The target was a RelE/ParE family toxin from a Bacteroides type II toxin-antitoxin system: MVKNISYTAEFTAEFKRLKKKYRSLEDDFLQLLKSLSENPIQGNSLPLQMRKVRMGIKSKGKGTRGGARVIIRYSIVDDILRFIYIYDKSEMGNVSTDFLSAILKEVDN

The starting design was an 81-residue minibinder: MRFATAEEVRAKLEERLRESGDTVPWSAAISVRYPRPGGRPIITITPPSEADGEEQDAIARLVVRAMLLDADDLSEYAPAE

Predicted complex (target, then binder):
């Protein structure tokens, strides 16, 4: 298990919004969080030591959806798993590095 | 008071987590810091160094509860925009 778990205000705002949209979101994230706590090196690499991890959304939808994408940053030195942002793939195809960099300015320091 | 101190945020968050009624292993530490004045706080949860499967589940639930409460508790400090 990682030694530290951190999250941004942007992550919590989007998480709460998506939870209102998808009643399974809390359980879906709980499963992902446990997986990342044991192995924080998952998903696709992004700049600035971030990673994009796929998360299924098990709500009342029929058929397979893209689910959500969770942006994390893992610091090996401090053993900190940071949740940077979450977005619904069906609302948003991708997130820009500039947007994520702005969030990281709030985290770094 | 628009800018609560880190300890005020930590204490409020801990209070709200206890009120949620979930079984929480309070061996996990909650820390709060402000990376810049007037900004939003960064909340870090530090699990105990050893945790069995049941304790790991409880810690994961603690993290989720903290995230859900964070949006409500943010009204006590000046969220940007």
């Amino acid at each position: 298990m990682v030694k530290n778990i951190s999250y941004t205000a942007e992550f919590t705002a989007e998480f709460k919004r998506l939870k209102k949209k998808y009643r399974s979101l809390e359980d879906d994230f709980l499963q992902l969080l446990k997986s990342l706590s044991e192995n924080p090196i998952q998903g696709n690499s992004l700049p600035l030591q971030m990673r994009k991890v796929r998360m299924g959304i098990k709500s009342k939808g029929k058929g397979t959806r893209g689910g959500a994408r969770v942006i994390i940053r893992y610091s090996i030195v401090d053993d900190i798993l940071r949740f940077i942002y979450i977005y619904d793939k069906s609302e948003m195809g991708n997130v820009s590095t500039d947007f994520l960099s702005a969030i990281l300015k709030e985290v770094d320091n | 008071m628009r800018f609560a101190t880190a300890e005020e945020v930590r204490a409020k968050l801990e209070e709200r987590l206890r009120e949620s009624g979930d079984t929480v292993p309070w061996s996990a530490a909650i820390s709060v810091r402000y990376p810049r004045p007037g900004g939003r706080p960064i909340i870090t949860i530090t699990p105990p160094s050893e945790a069995d499967g049941e304790e790991q589940d409880a810690i994961a639930r603690l993290v989720v509860r903290a995230m859900l409460l964070d949006a409500d508790d943010l009204s006590e400090y000046a969220p940007a925009e």

The site had two main parts. The binder's third strand paired with the target strand around I5 and S6, while its second helix lay across a largely hydrophobic face that included target Y7, F15, F29, L30 and L33. Nearby, a binder loop reached the target's C-terminal end around E106.

All structures and binding effects described here were predicted by computation, not measured in a laboratory. Each trial made several replacements in the incumbent, the best design up to that point. Residues belong to the binder unless marked as the target's.

## Trial 1

The predicted effect of I43V/V63L/A71L on affinity was detrimental. On the helix, L63 added target Y7 to its neighbours, but L71 lost the contact alanine had made with target K16, and the D72 salt bridge to that lysine disappeared. On the strand, V43 lost a backbone hydrogen bond to target S6. These losses may have outweighed the extra packing.

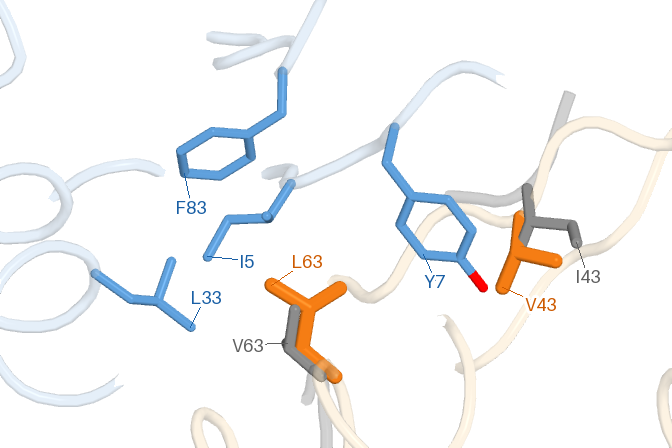
V63L and I43V beside target I5, Y7, L33 and F83, with old side chains gray, new ones orange and target residues blue, as in all close-ups. Dashes in these pictures mark polar contacts in a single prediction; the description keeps to bonds found in a majority of the models.

## Trial 2

Our model suggested that R36G/P47I/V63I/V64I enhanced recognition of the target. I64 reached target F15 and L33 beyond valine's contacts, while I63 kept the same partners. I47 gained a backbone hydrogen bond with target K3, plausibly because isoleucine has the amide hydrogen that proline lacks. G36 gave up a salt bridge to target E106, apparently an affordable loss. This design became the incumbent.

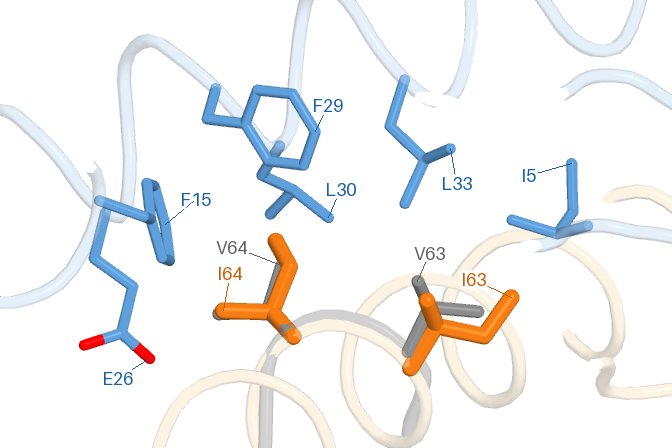
V64I and V63I with target I5, F15, E26, F29, L30 and L33.

## Trial 3

The P35Y/M67Y/A71N/L74D variant looked like a far worse binder than the incumbent in the prediction. No reliable bound arrangement emerged, so the new contacts were unknown. M67 had nestled among target Y7, F11, F15, F29 and F83, where a rigid tyrosine might not fit, and L74D put a charge where leucine had met target Y7 and A9.

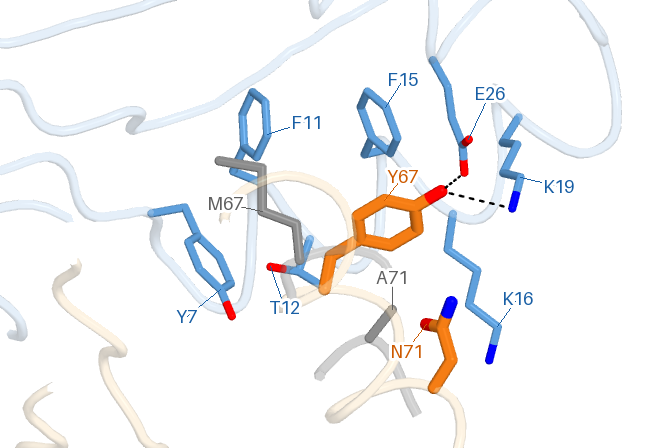
M67Y and A71N with target Y7, F11, T12, F15, K16, K19 and E26.

## Trial 4

Following I43V/A60L/A78V, the complex was predicted to be more stable. L60 touched both target L33 and K34, where alanine had reached only L33; leucine can pack against the hydrocarbon stem of a lysine. V43 preserved the strand contacts and V78 made no lasting contact, leaving position 60 the likeliest contributor. All three were carried forward.

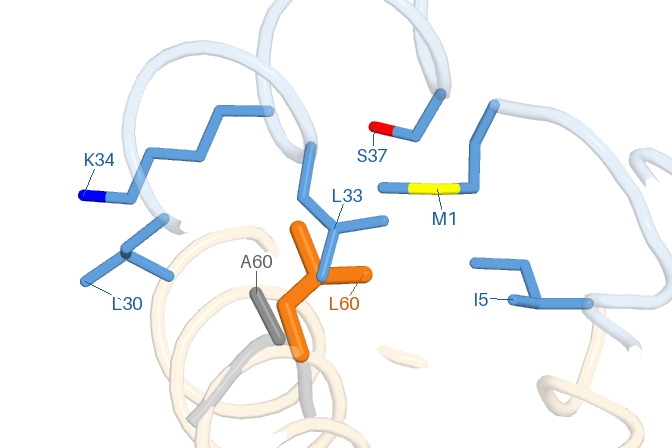
A60L with target M1, I5, L30, L33, K34 and S37.

## Trial 5

Modelled next was T46V/I47R/M67F, which appeared to impair binding. V46 lacked the hydroxyl to hydrogen-bond with target N4, and R47 traded packing on target M1 for polar contacts. F67 only grazed target T12, abandoning methionine's aromatic neighbours. A flexible chain may enter that cluster more easily than a ring.

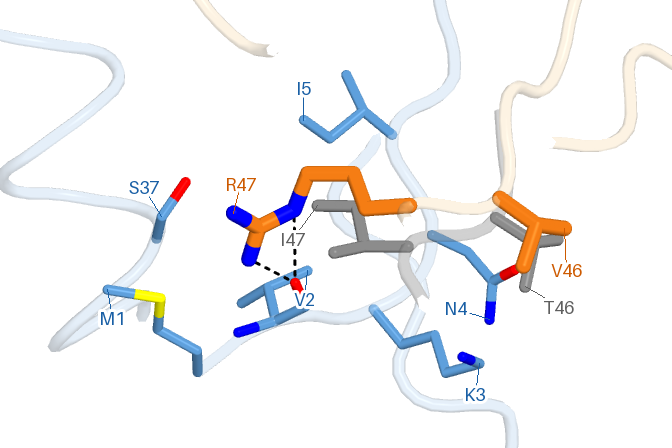
I47R and T46V with target M1, V2, K3, N4, I5 and S37.

## Trial 6

In the calculation, I42F/T46W/D70Y appeared to compromise binding severely. Y70 gained packing on target Y7, A9 and T12, and F42 added target S6. However, W46 lost the hydrogen bond to target N4, and V43 and T44 lost theirs to target S6 and Y7. The bulky strand residues may have disturbed the pairing.

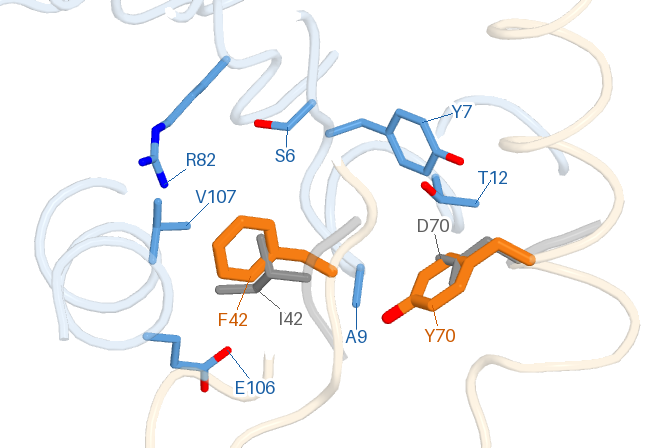
I42F and D70Y with target S6, Y7, A9, T12, R82, E106 and V107.

## Trial 7

The expected effect of R33Y/P35S/A66V on affinity was unfavorable. Y33 removed a positive charge near target R82, S35 added hydrogen bonds to the target's C-terminal end, and V66, like alanine, only brushed target Y7. The contacts did not explain the decline.

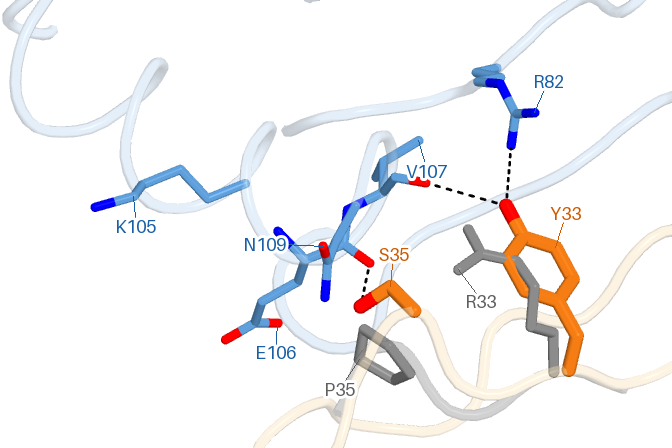
R33Y and P35S with target R82, K105, E106, V107 and N109.

## Trial 8

The model suggested that I45V/A66T/D70Y improved recognition. T66 hydrogen-bonded to target Y7, and Y70 covered target Y7, A9 and T12, where aspartate had held no contact. V45 kept its backbone pairing with target I5, and R40 gained a salt bridge to target E106. This became the incumbent, suggesting that the strand replacements, more than D70Y, had hurt in trial 6.

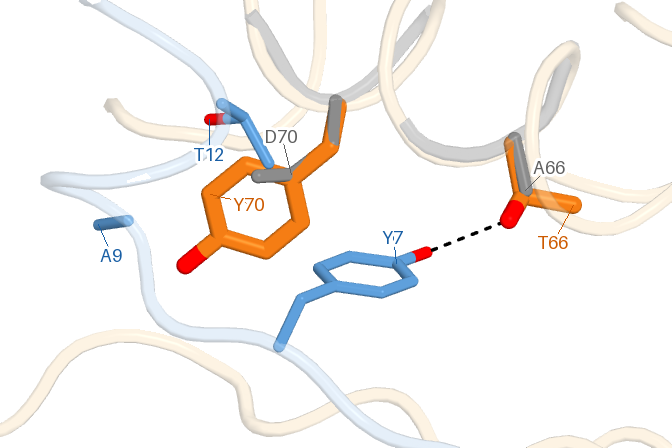
D70Y and A66T with target Y7, A9 and T12.

## Trial 9

The R40L/V45L/I64L variant was predicted to bind far worse than the incumbent. L40 could not keep the salt bridges to target E10 and E106. L64 lost target F29 and L33, a reminder that leucine and isoleucine differ in shape despite equal size. L45 stayed paired, but the T66 hydrogen bond to target Y7 vanished.

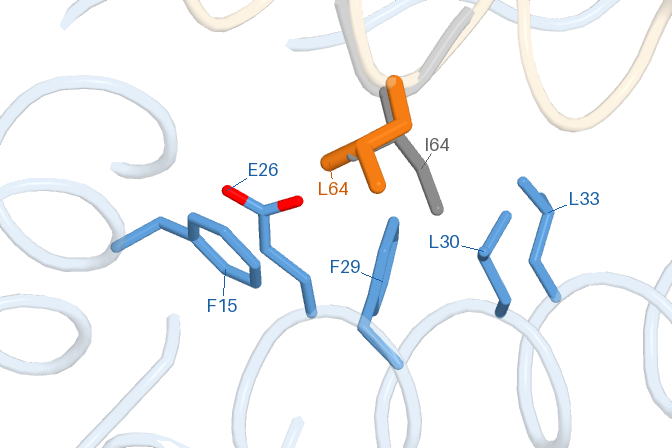
I64L with target F15, E26, F29, L30 and L33.

## Trial 10

After Q56E/I63A/R65M, the modelled complex was less stable. Isoleucine at 63 had packed on target I5 and L33, whereas alanine scarcely reached the target and probably left a gap. E56 still touched target M1, and neither residue at 65 held a steady contact in this comparison.

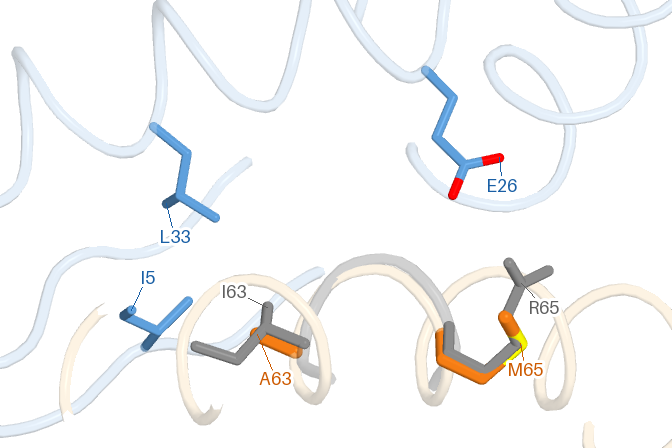
I63A and R65M with target I5, E26 and L33.

## Trial 11

When R40L/V43Q/R61I was modelled, it appeared to weaken binding greatly. Q43 added hydrogen bonds with target Y7, but T66 lost its own, and I61 merely retained target L30. L40 again forfeited both salt bridges. Its presence in two large declines made R40L suspect, though it was never tested alone.

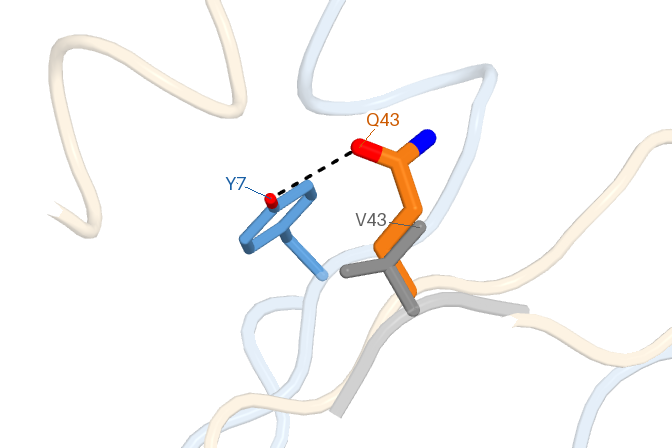
V43Q with target Y7.

## Trial 12

By the calculation, P35A/I42E/I63V appeared neutral, so the incumbent stayed. E42 exchanged packing on target V107 for a salt bridge with target R82, and A35 shifted along the target's C-terminal end. V63 kept both target I5 and L33, so valine seemed large enough where alanine had not been.

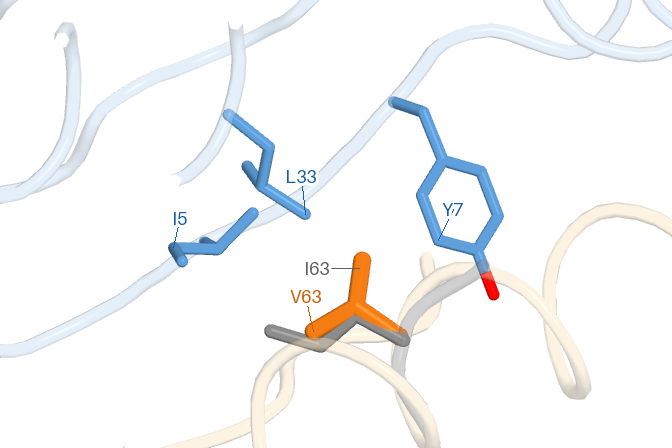
I63V with target I5, Y7 and L33.

## Trial 13

The computed effect of P48L/Q56L/L69I on affinity was beneficial, and all three were retained. L56 packed on target M1 as glutamine had, perhaps as a better hydrophobic match for methionine. Positions 48 and 69 stayed off the target, and contacts elsewhere were both gained and lost, so the cause remained unclear.

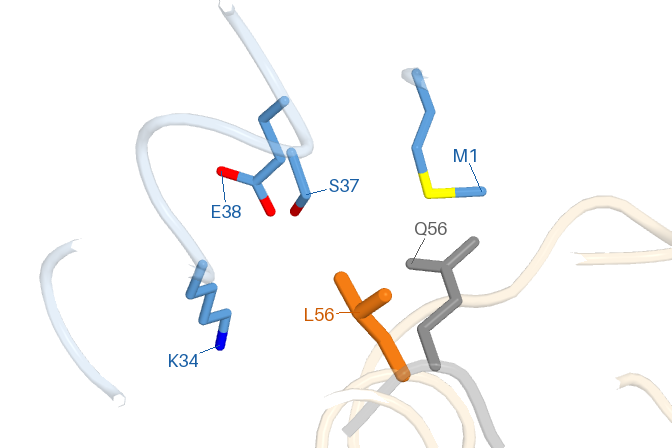
Q56L with target M1, K34, S37 and E38.

## Trial 14

Our model suggested that V43A/L60K/L68P/D72G strongly hindered recognition. P68 lost leucine's packing on target F15 and K19, and proline probably distorted the helix. G72 lost the salt bridge to target K16, and A43 the backbone bond to target S6. K60 kept its contacts but set a positive charge beside target K34.

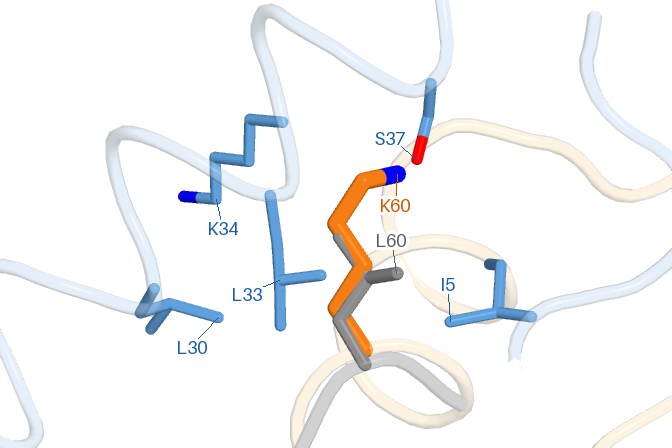
L60K with target I5, L30, L33, K34 and S37.

## Trial 15

The I42R/Y70H/A71N variant looked, in the prediction, like a much poorer binder. R42 gained a hydrogen bond to the backbone of target V107 but brought a like charge near target R82, where glutamate had been tolerated. The smaller H70 lost target T12, and N71 lost target K16. Repulsion and reduced packing could both have contributed.

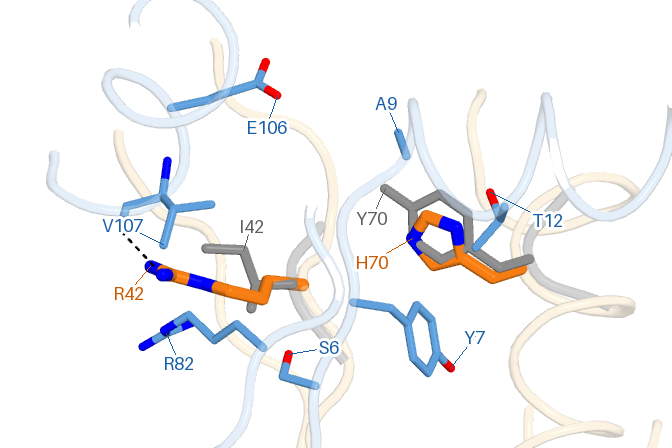
I42R and Y70H with target S6, Y7, A9, T12, R82, E106 and V107.

## Trial 16

Following R33H/P35N/A71S, the complex was predicted to be about equally stable, and the incumbent stood. H33 withdrew from target R82, N35 hydrogen-bonded to the backbone of target E106 and V107, and the small S71 preserved alanine's contacts. Extra hydrogen bonds at this edge brought no net gain, perhaps because water competes for them.

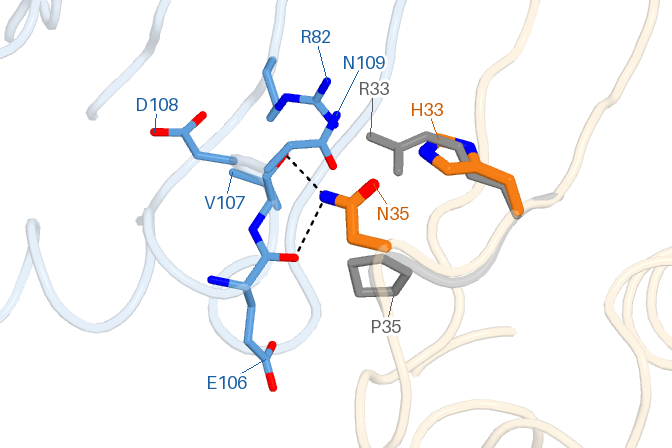
P35N and R33H with target R82, E106, V107, D108 and N109.

## Trial 17

Modelling R40N/T44Y/A71I appeared to leave binding unaffected, and it was not adopted. N40 lost all of arginine's contacts, while Y44 hydrogen-bonded to target R82 and I71 exchanged target K16 for target A9 and A13. Either these gains compensated, or lost salt bridges were not the whole explanation for the R40L results.

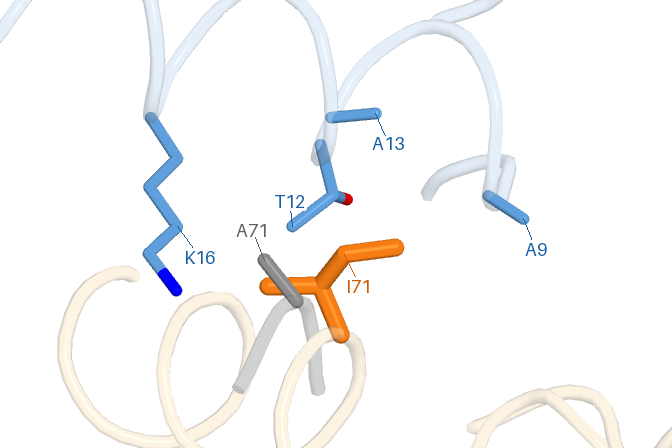
A71I with target A9, T12, A13 and K16.

## Trial 18

In the calculation, R33H/I63V/Y70F appeared to compromise binding. H33 again left the target, V63 and F70 kept their partners, and salt bridges from R40 and R65 to target E106 and E26 disappeared. R33H and I63V had each occurred in neutral trials, which pointed tentatively to the missing tyrosine hydroxyl, although no hydrogen bond from it had been seen.

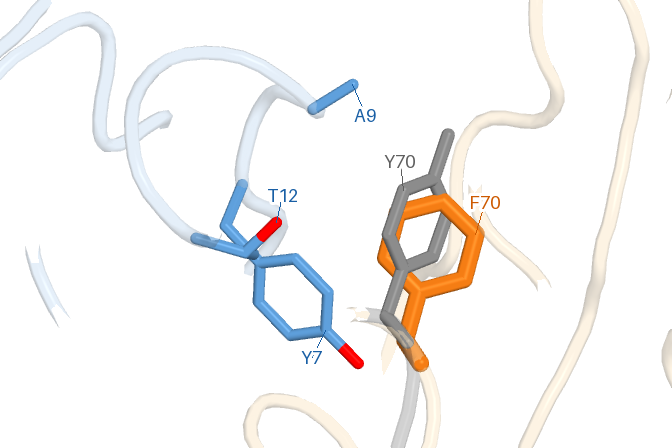
Y70F with target Y7, A9 and T12.

## The final design

The best design came from trial 13 and also carried the replacements of trials 2, 4 and 8. It had a confidently modelled interface and was predicted to bind far better than the start: MRFATAEEVRAKLEERLRESGDTVPWSAAISVRYPGPGGRPIVTVTILSEADGEELDAILRLIIRTMLIYADDLSEYVPAE

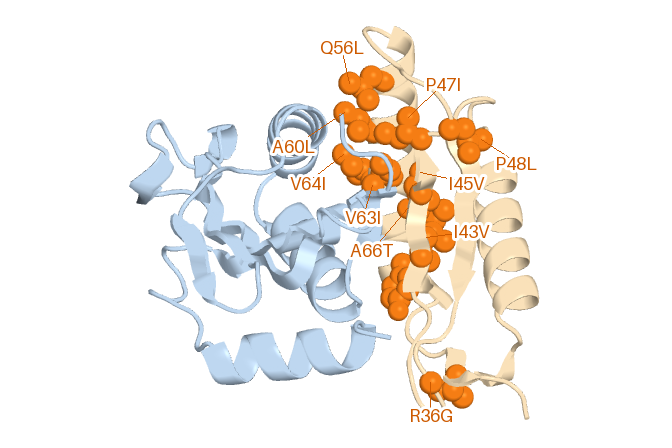
The whole final complex, with the target pale blue, the binder pale orange and side chains that differ from the start as orange spheres.

## What the target wanted

Since replacements always came in groups, preferences at single positions remained inferences. The predictions favored an intact strand pairing along target K3 to S6, with valine at 43 and 45, threonine at 46 to bond with target N4, and isoleucine at 47.

On the helix, they favored aliphatic side chains of the appropriate shape: leucine at 56, 60 and 68, isoleucine or possibly valine at 63, isoleucine at 64, and flexible methionine at 67. Threonine at 66 and tyrosine at 70 suited the surface around target Y7. At the rim, the best design kept R40 opposite target E10 and E106, with D57, R65 and D72 meeting target K34, E26 and K16.

The predictions disfavored designs with rings at 67, alanine at 63, proline at 68, leucine at 40, asparagine at 71, loss of the hydroxyl at 46, or added positive charge beside target R82 or K34. Additional polar contacts with the target's C-terminal end offered no evident advantage.